The target is plant O-methyltransferase dimerisation domain-containing protein, from Pentapetalae.

Target sequence: MGSEVRASHELLQAQAHIWNHIFSFINSMSLKCAVQLGIPDVIQKHGQPITLSELVSALPISPTKAHFIPRLMRILVHSGFFAQESLSGGEQGYVLTDASALLLKDNPMSPRPFLLAMLNPILTDPWQYLTTWFQNDFPKIRRFMWCMG

Starting minibinder sequence: SRIEYLEDQAELQVALVDYGDGRKVLEVFKKNMGEYDPEIAKIIEEALKKDSNKAFKEALEKIFKKEIKKLA

Computed backbone of the complex, before any changes:
């Protein structure tokens, strides 16, 4: 009974581990999106916990997409880049964590420039060919013709 | 270790330049990092002058070595 419960629990943990890797790219893209929209900088400028409506109003987004911001923020709260705090009226507001504070534009030691470079499609797209790279000596843009002659 | 993990990721990123465009990779780093890190800007400028895939890969290796050292 106890060993079967432990084996079942370990299998569930292994499944969760796989799911975390499947969705890791979404965590990275959500973070890139927040940085590109200026979310850390908007929160810092606000000077106190920012409500969802205040955040949405400050962001350069299409009004038809505003209802997706809480989904983006939930991902980023869950991954530790933002937190929520109660305001004096009982409404929740978003605050920076130490991680997102490192991503402010005015931080000269910020990893923000490196993040934007690494998560650019020019850098991320070639990873789709990692398997092909292992299997072949010739990348898709290399010429095969002289090897066939 | 955490350093070895980061180094493995960087090596694969450099290798995958073969399935991308090394000049464009360096131009992305120049755009985002060049004004904040003069050493990186110099590395990129020298590689762009040589204009070869080998030079682009070597420059990218230098950039990652520098950035990994900061994170360690």
């Amino acid at each position: 009974m106890g060993s079967e419960v432990r084996a079942s629990h370990e299998l569930l943990q292994a499944q969760a581990h796989i799911w975390n890797h499947i969705f890791s790219f979404i965590n990275s893209m959500s973070l890139k999106c927040a940085v590109q929209l200026g979310i850390p900088d908007v929160i810092q400028k606000h000077g106190q916990p920012i409500t969802l409506s205040e955040l949405v109003s400050a962001l350069p987004i299409s009004p038809t997409k505003a209802h997706f911001i809480p989904r983006l923020m939930r991902i980023l709260v869950h991954s530790g880049f933002f937190a929520q705090e109660s305001l004096s009226g009982g409404e929740q507001g978003y605050v920076l964590t130490d991680a997102s504070a490192l991503l402010l534009k005015d931080n000269p030691m910020s990893p923000r420039p490196f993040l934007l470079a690494m998560l650019n499609p020019i850098l991320t797209d070639p990873w789709q060919y990692l398997t092909t790279w292992f299997q072949n000596d010739f990348p898709k843009i290399r010429r095969f013709m002289w090897c066939m002659g | 270790s955490r350093i070895e993990y980061l180094e493995d990721q960087a090596e694969l990123q450099v290798a995958l330049v073969d399935y991308g465009d090394g000049r464009k990779v360096l131009e992305v780093f120049k755009k985002n990092m060049g004004e904040y890190d003069p050493e990186i800007a110099k590395i990129i400028e020298e590689a762009l002058k040589k204009d070869s895939n080998k030079a682009f890969k070597e420059a990218l290796e230098k950039i990652f070595k520098k950035e990994i050292k900061k994170l360690a």

All structures and outcomes here are computed predictions, untested by experiment.

## Mutant 1

F29K, N32L and F64K replace binder Phe29, which rests against target Phe114, Ala117, Met118 and Leu123; Asn32, against target Leu116 and Ala117; and Phe64, against target Phe114 and Met118. Relative to the starting design, our first running best, predicted affinity decreases sharply. No reliable binding geometry emerges, plausibly because two charged lysines now face a hydrophobic patch.

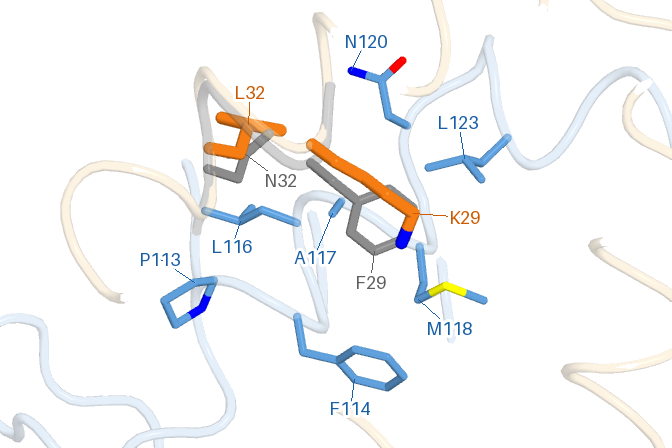
F29K and N32L near target Phe114, Ala117 and Met118, with old side chains gray, new ones orange and target residues blue. These views use one predicted model apiece and draw its polar contacts as dashes; the discussion ignores those that don't recur across predictions.

## Mutant 2

N32E changes only the binder asparagine touching target Leu116 and Ala117. In a word, the predicted effect is neutral, and the running best stands. Glu32 keeps both contacts, suggesting that this site tolerates negative charge. Elsewhere, binder Asp21 gains a salt bridge to target Arg142, while binder Tyr19 loses packing.

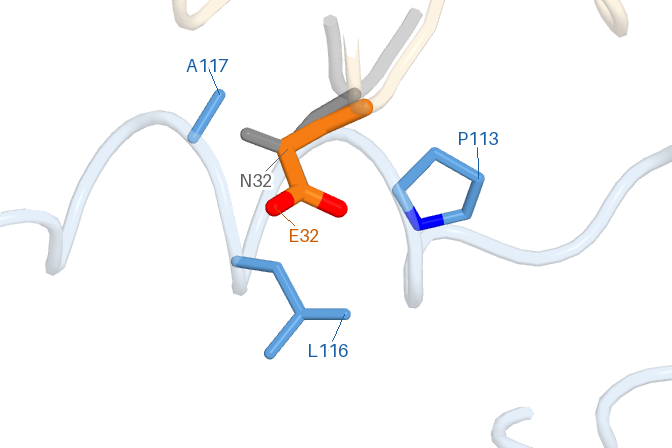
N32E beside target Pro113, Leu116 and Ala117.

## Mutant 3

F64L removes a binder ring that lies against target Phe114 and Met118. With this substitution, modelled binding appears enhanced, and the mutant becomes the running best. Leu64 keeps both partners, so a smaller hydrophobic side chain may simply fit them more comfortably.

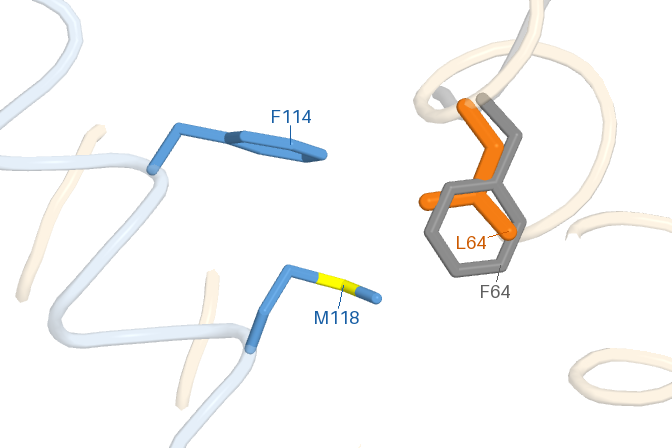
F64L beside target Phe114 and Met118.

## Mutant 4

Q9K, G20S and N32E alter binder Gln9, which grazes target Trp127; Gly20, which grazes target Pro126 and Arg142; and Asn32, on target Leu116 and Ala117. For this mutant, predicted affinity improves, and all three substitutions join F64L in the running best. Lys9 and Glu32 keep the old contacts, while Ser20 brushes target Lys140. N32E was neutral earlier, which hints at the other two, but neither is isolated.

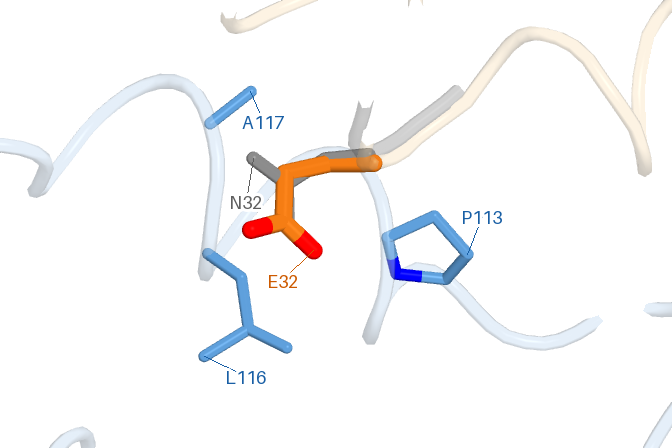
N32E with target Pro113, Leu116 and Ala117.

## Mutant 5

L12F, D18N and V28E change binder Leu12, on target Trp127; Asp18, on target Lys140; and Val28, on target Ala117, Asn120 and Ile122. This mutant is predicted to bind less strongly. Phe12 additionally reaches target Leu130, Trp133 and Phe134, Asn18 moves to target Pro139, and Glu28 hydrogen-bonds to target Asn120. Added contacts thus guarantee nothing, and placing a carboxylate against hydrophobic residues may cost more than they repay.

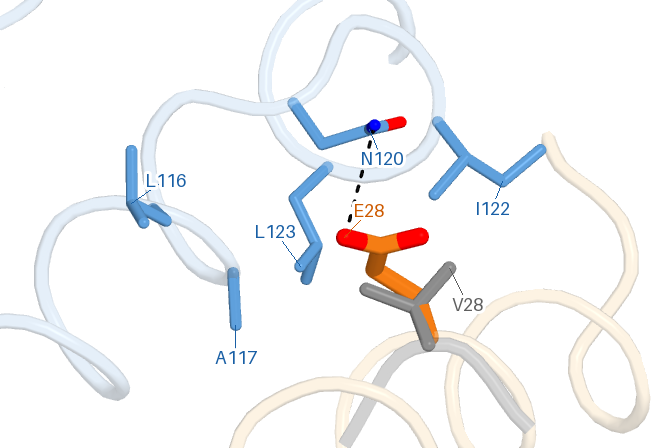
V28E near target Ala117, Asn120 and Ile122.

## Mutant 6

D18E, F29Y and E67I alter binder Asp18, on target Lys140; Phe29, in the target patch around Met118; and Glu67, on target Phe114. The key point is that they greatly weaken the predicted interaction. The binder can no longer be placed reliably. Burying the Tyr29 hydroxyl could be costly, but the three effects cannot be separated here.

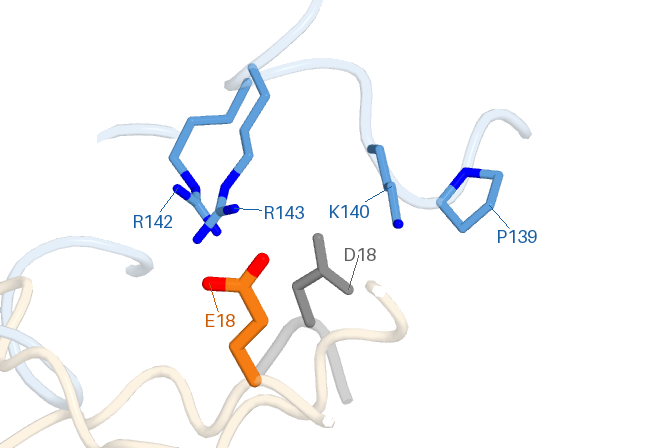
D18E near target Lys140 and Arg142, with the mutant overlaid on the earlier design's pose.

## Mutant 7

D18E alone lengthens the binder aspartate touching target Lys140. Against the running best, computed affinity decreases steeply, again without a dependable bound structure. The charge is unchanged, so side-chain reach probably matters. This substitution could account for the previous result, leaving F29Y and E67I unjudged.

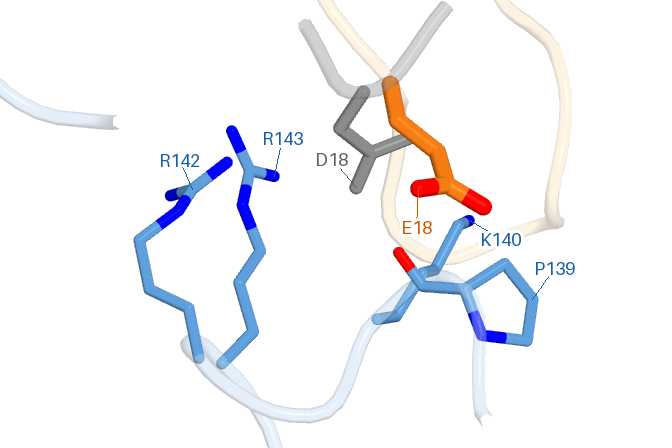
D18E near target Pro139 and Lys140, superimposed on the earlier design's pose.

## Mutant 8

A15V, E32H and L64K replace binder Ala15, on target Trp133; Glu32, on target Leu116 and Ala117; and Leu64, on target Phe114 and Met118. In brief, the prediction is far worse. Val15 keeps its partner and His32 adds target Pro113, but Lys64 loses target Phe114. As in the first mutant, lysine on a hydrophobic surface is a reasonable suspect.

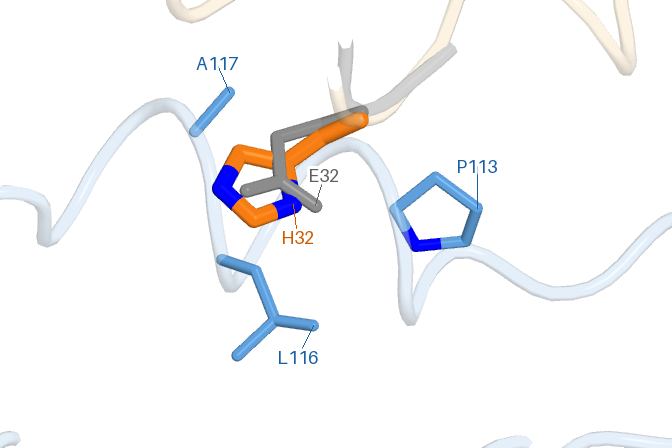
E32H beside target Pro113, Leu116 and Ala117.

## Mutant 9

Y5K, E45D and E61K change binder Tyr5, Glu45 and Glu61, none in steady contact with the target. In their presence, predicted binding appears essentially unaffected, and they are not carried forward. The new residues also stay clear of the interface, which probably explains the tolerance.

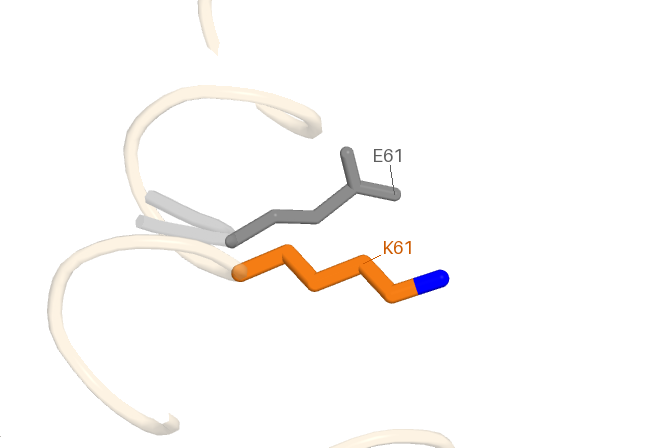
E61K, with no target residue near enough to draw.

## Mutant 10

L16I, E32R and M33F alter binder Leu16, nestled among target Pro126, Trp127, Leu130 and Trp133; Glu32, on target Leu116 and Ala117; and Met33, on target Pro113 and Phe114. For this mutant, computed affinity declines. All those contacts persist, and Arg32 adds target Pro113, so the contacts do not explain the loss.

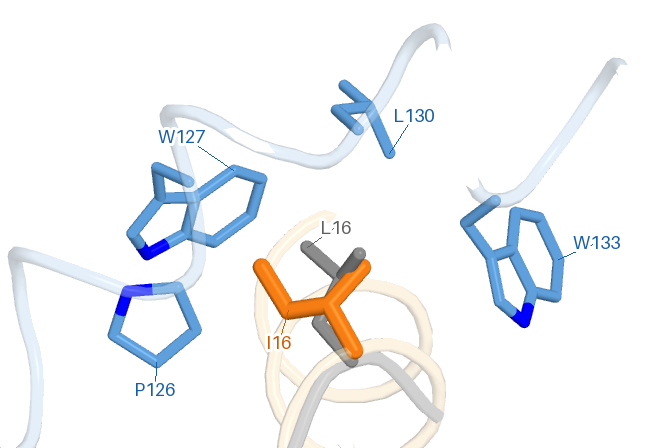
L16I among target Pro126, Trp127, Leu130 and Trp133.

## Mutant 11

L16S puts serine in place of the binder leucine contacting target Pro126, Trp127, Leu130 and Trp133. The mutant is expected to bind far less strongly. Ser16 loses target Trp127 and only skims the others. A small polar side chain apparently leaves this hydrophobic hollow unfilled.

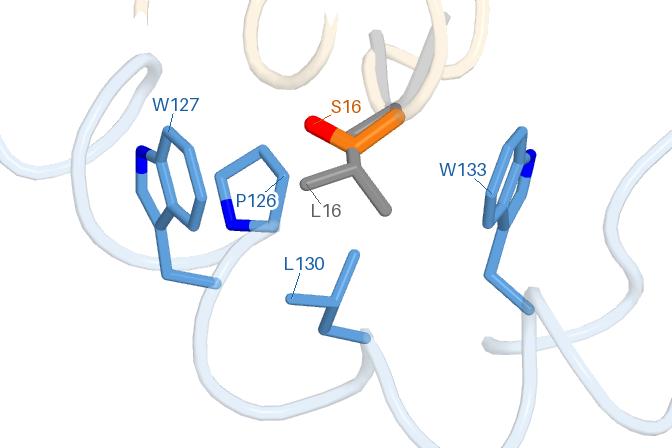
L16S among target Pro126, Trp127, Leu130 and Trp133.

## Mutant 12

V17I, D21Q and E32Q change binder Val17 and Asp21, which lightly touch target Leu123 and Ile122 respectively, and Glu32, on target Leu116 and Ala117. What matters is that together they severely weaken the modelled interaction. Ile17 now also grazes target Ile122 and Pro126, and both glutamines keep the old partners. These contacts explain little, although removing two negative charges might contribute.

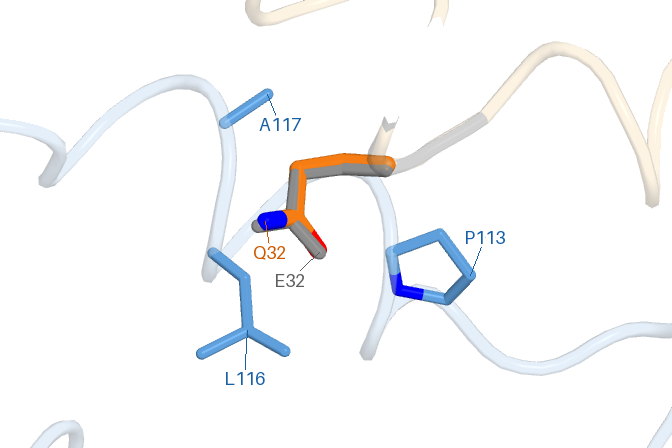
E32Q beside target Pro113, Leu116 and Ala117.

## Mutant 13

Q13R, A15L and L64N replace binder Gln13, which hydrogen-bonds to target Trp127 and the Leu123 backbone; Ala15, on target Trp133; and Leu64, on target Phe114 and Met118. Compared with the running best, predicted affinity decreases greatly. Arg13 lies against target Met118 and Trp127 without either hydrogen bond, Leu15 keeps its partner, and Asn64 scarcely reaches the target. Lost hydrogen bonds and lost packing may both contribute.

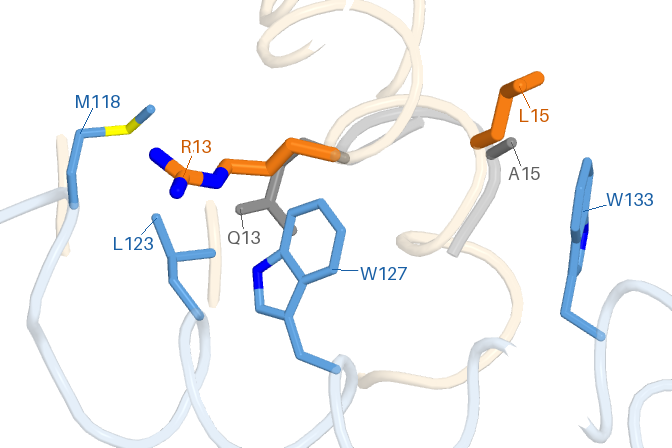
Q13R and A15L near target Met118, Leu123, Trp127 and Trp133.

## Mutant 14

D21P, E32I and E67R alter binder Asp21, a loop residue grazing target Ile122; Glu32, on target Leu116 and Ala117; and Glu67, on target Phe114. Summed up, the computed result is much worse. Pro21 meets target Trp146, Ile32 adds target Pro113, and Arg67 keeps its partner. Binder Val25 and Val28 lose target Ile122 and Ala117 respectively, perhaps because proline reshapes the loop leading into their helix.

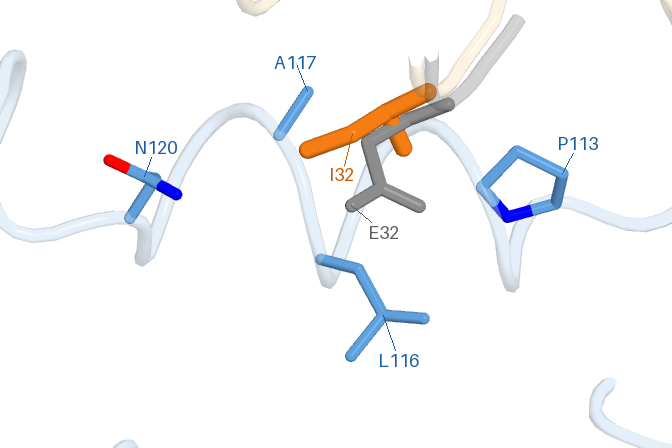
E32I near target Pro113, Leu116, Ala117 and Asn120.

## Mutant 15

V28A, E32V and E67R change binder Val28, on target Ala117, Asn120 and Ile122; Glu32, on target Leu116 and Ala117; and Glu67, on target Phe114. With these substitutions, predicted binding appears greatly diminished. Ala28 hardly reaches its neighbours, Val32 trades target Leu116 for Pro113, and Arg67 keeps its contact. Thinner packing along the binder's second helix is a possible cause, as is the loss of two acidic residues.

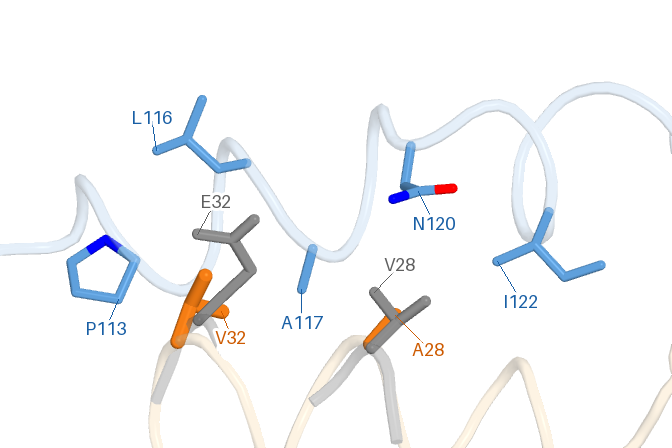
V28A and E32V near target Leu116, Ala117, Asn120 and Ile122.

## Mutant 16

M33W enlarges the binder residue lying on target Pro113 and Phe114. For this mutant, modelled affinity declines. Trp33 keeps both partners, but binder Phe29 loses target Phe114, and target Pro113 exchanges binder Tyr36 for Glu32. The bulky indole seems to crowd its neighbours off the target.

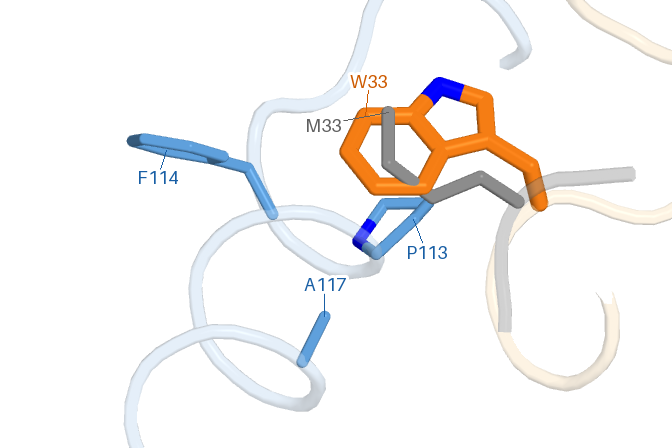
M33W beside target Pro113, Phe114 and Ala117.

## Mutant 17

E11G removes the side chain of binder Glu11, which sits in the first helix without steady target contact. The mutant is predicted to bind more strongly and becomes the running best. Gly11 makes no steady contact either, but binder Asp18 now touches and hydrogen-bonds to target Trp133, and binder Val28 regains target Leu123. Glycine usually destabilises helices, yet here it may let this one settle differently against the target.

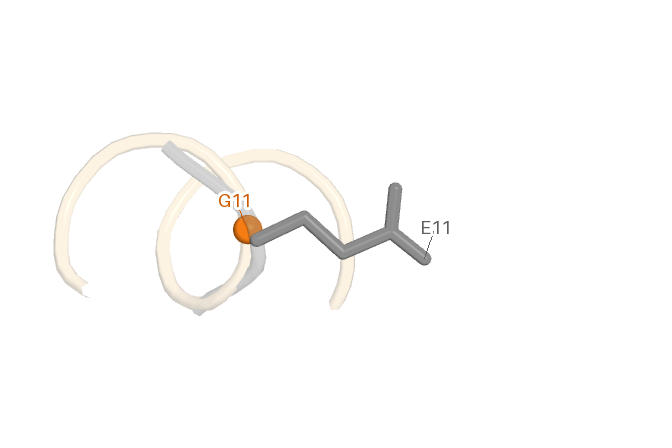
E11G, with no target residue close enough to show.

## What the target asks of a binder

The overall best design carries Q9K, E11G, G20S, N32E and F64L. It is predicted to bind far better than the starting design, through a confidently modelled interface.

Final sequence: SRIEYLEDKAGLQVALVDYSDGRKVLEVFKKEMGEYDPEIAKIIEEALKKDSNKAFKEALEKILKKEIKKLA

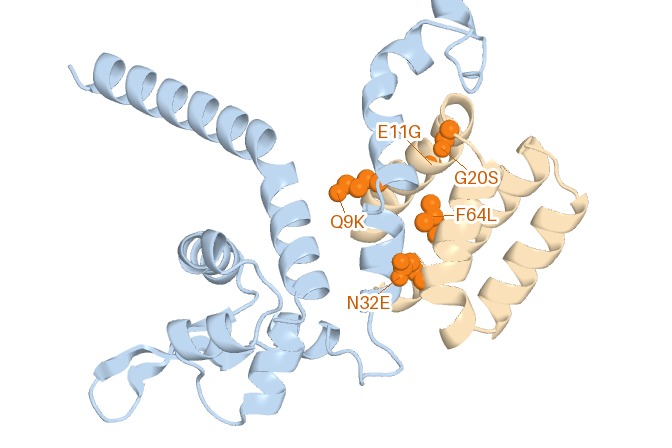
The final complex, with the target pale blue, the binder pale orange and side chains that differ from the start as orange spheres.

The predictions favor close hydrophobic packing on two target surfaces. Around target Trp127 and Trp133, binder position 16 calls for leucine, supported by Leu12, Ala15 and Tyr19. Binder Gln13 and Asp18 supply hydrogen bonds, and position 18 strongly prefers aspartate to glutamate. From target Pro113 to Leu123, binder Val25, Val28, Phe29, Met33, Tyr36 and Leu64 provide the packing. Moderate size suits this surface: leucine is favored over phenylalanine at 64, and methionine over tryptophan at 33. Binder position 32 accepts asparagine or glutamate, and glycine at 11 appears to help indirectly.

The clearest things to avoid in the binder are serine at 16, glutamate at 18 and tryptophan at 33. Less certainly, because the evidence comes from combined substitutions, the predictions disfavor replacing Gln13, shrinking Val28, putting charged or polar side chains at 28, 29 or 64, and removing the acid at 32 together with that at 21 or 67.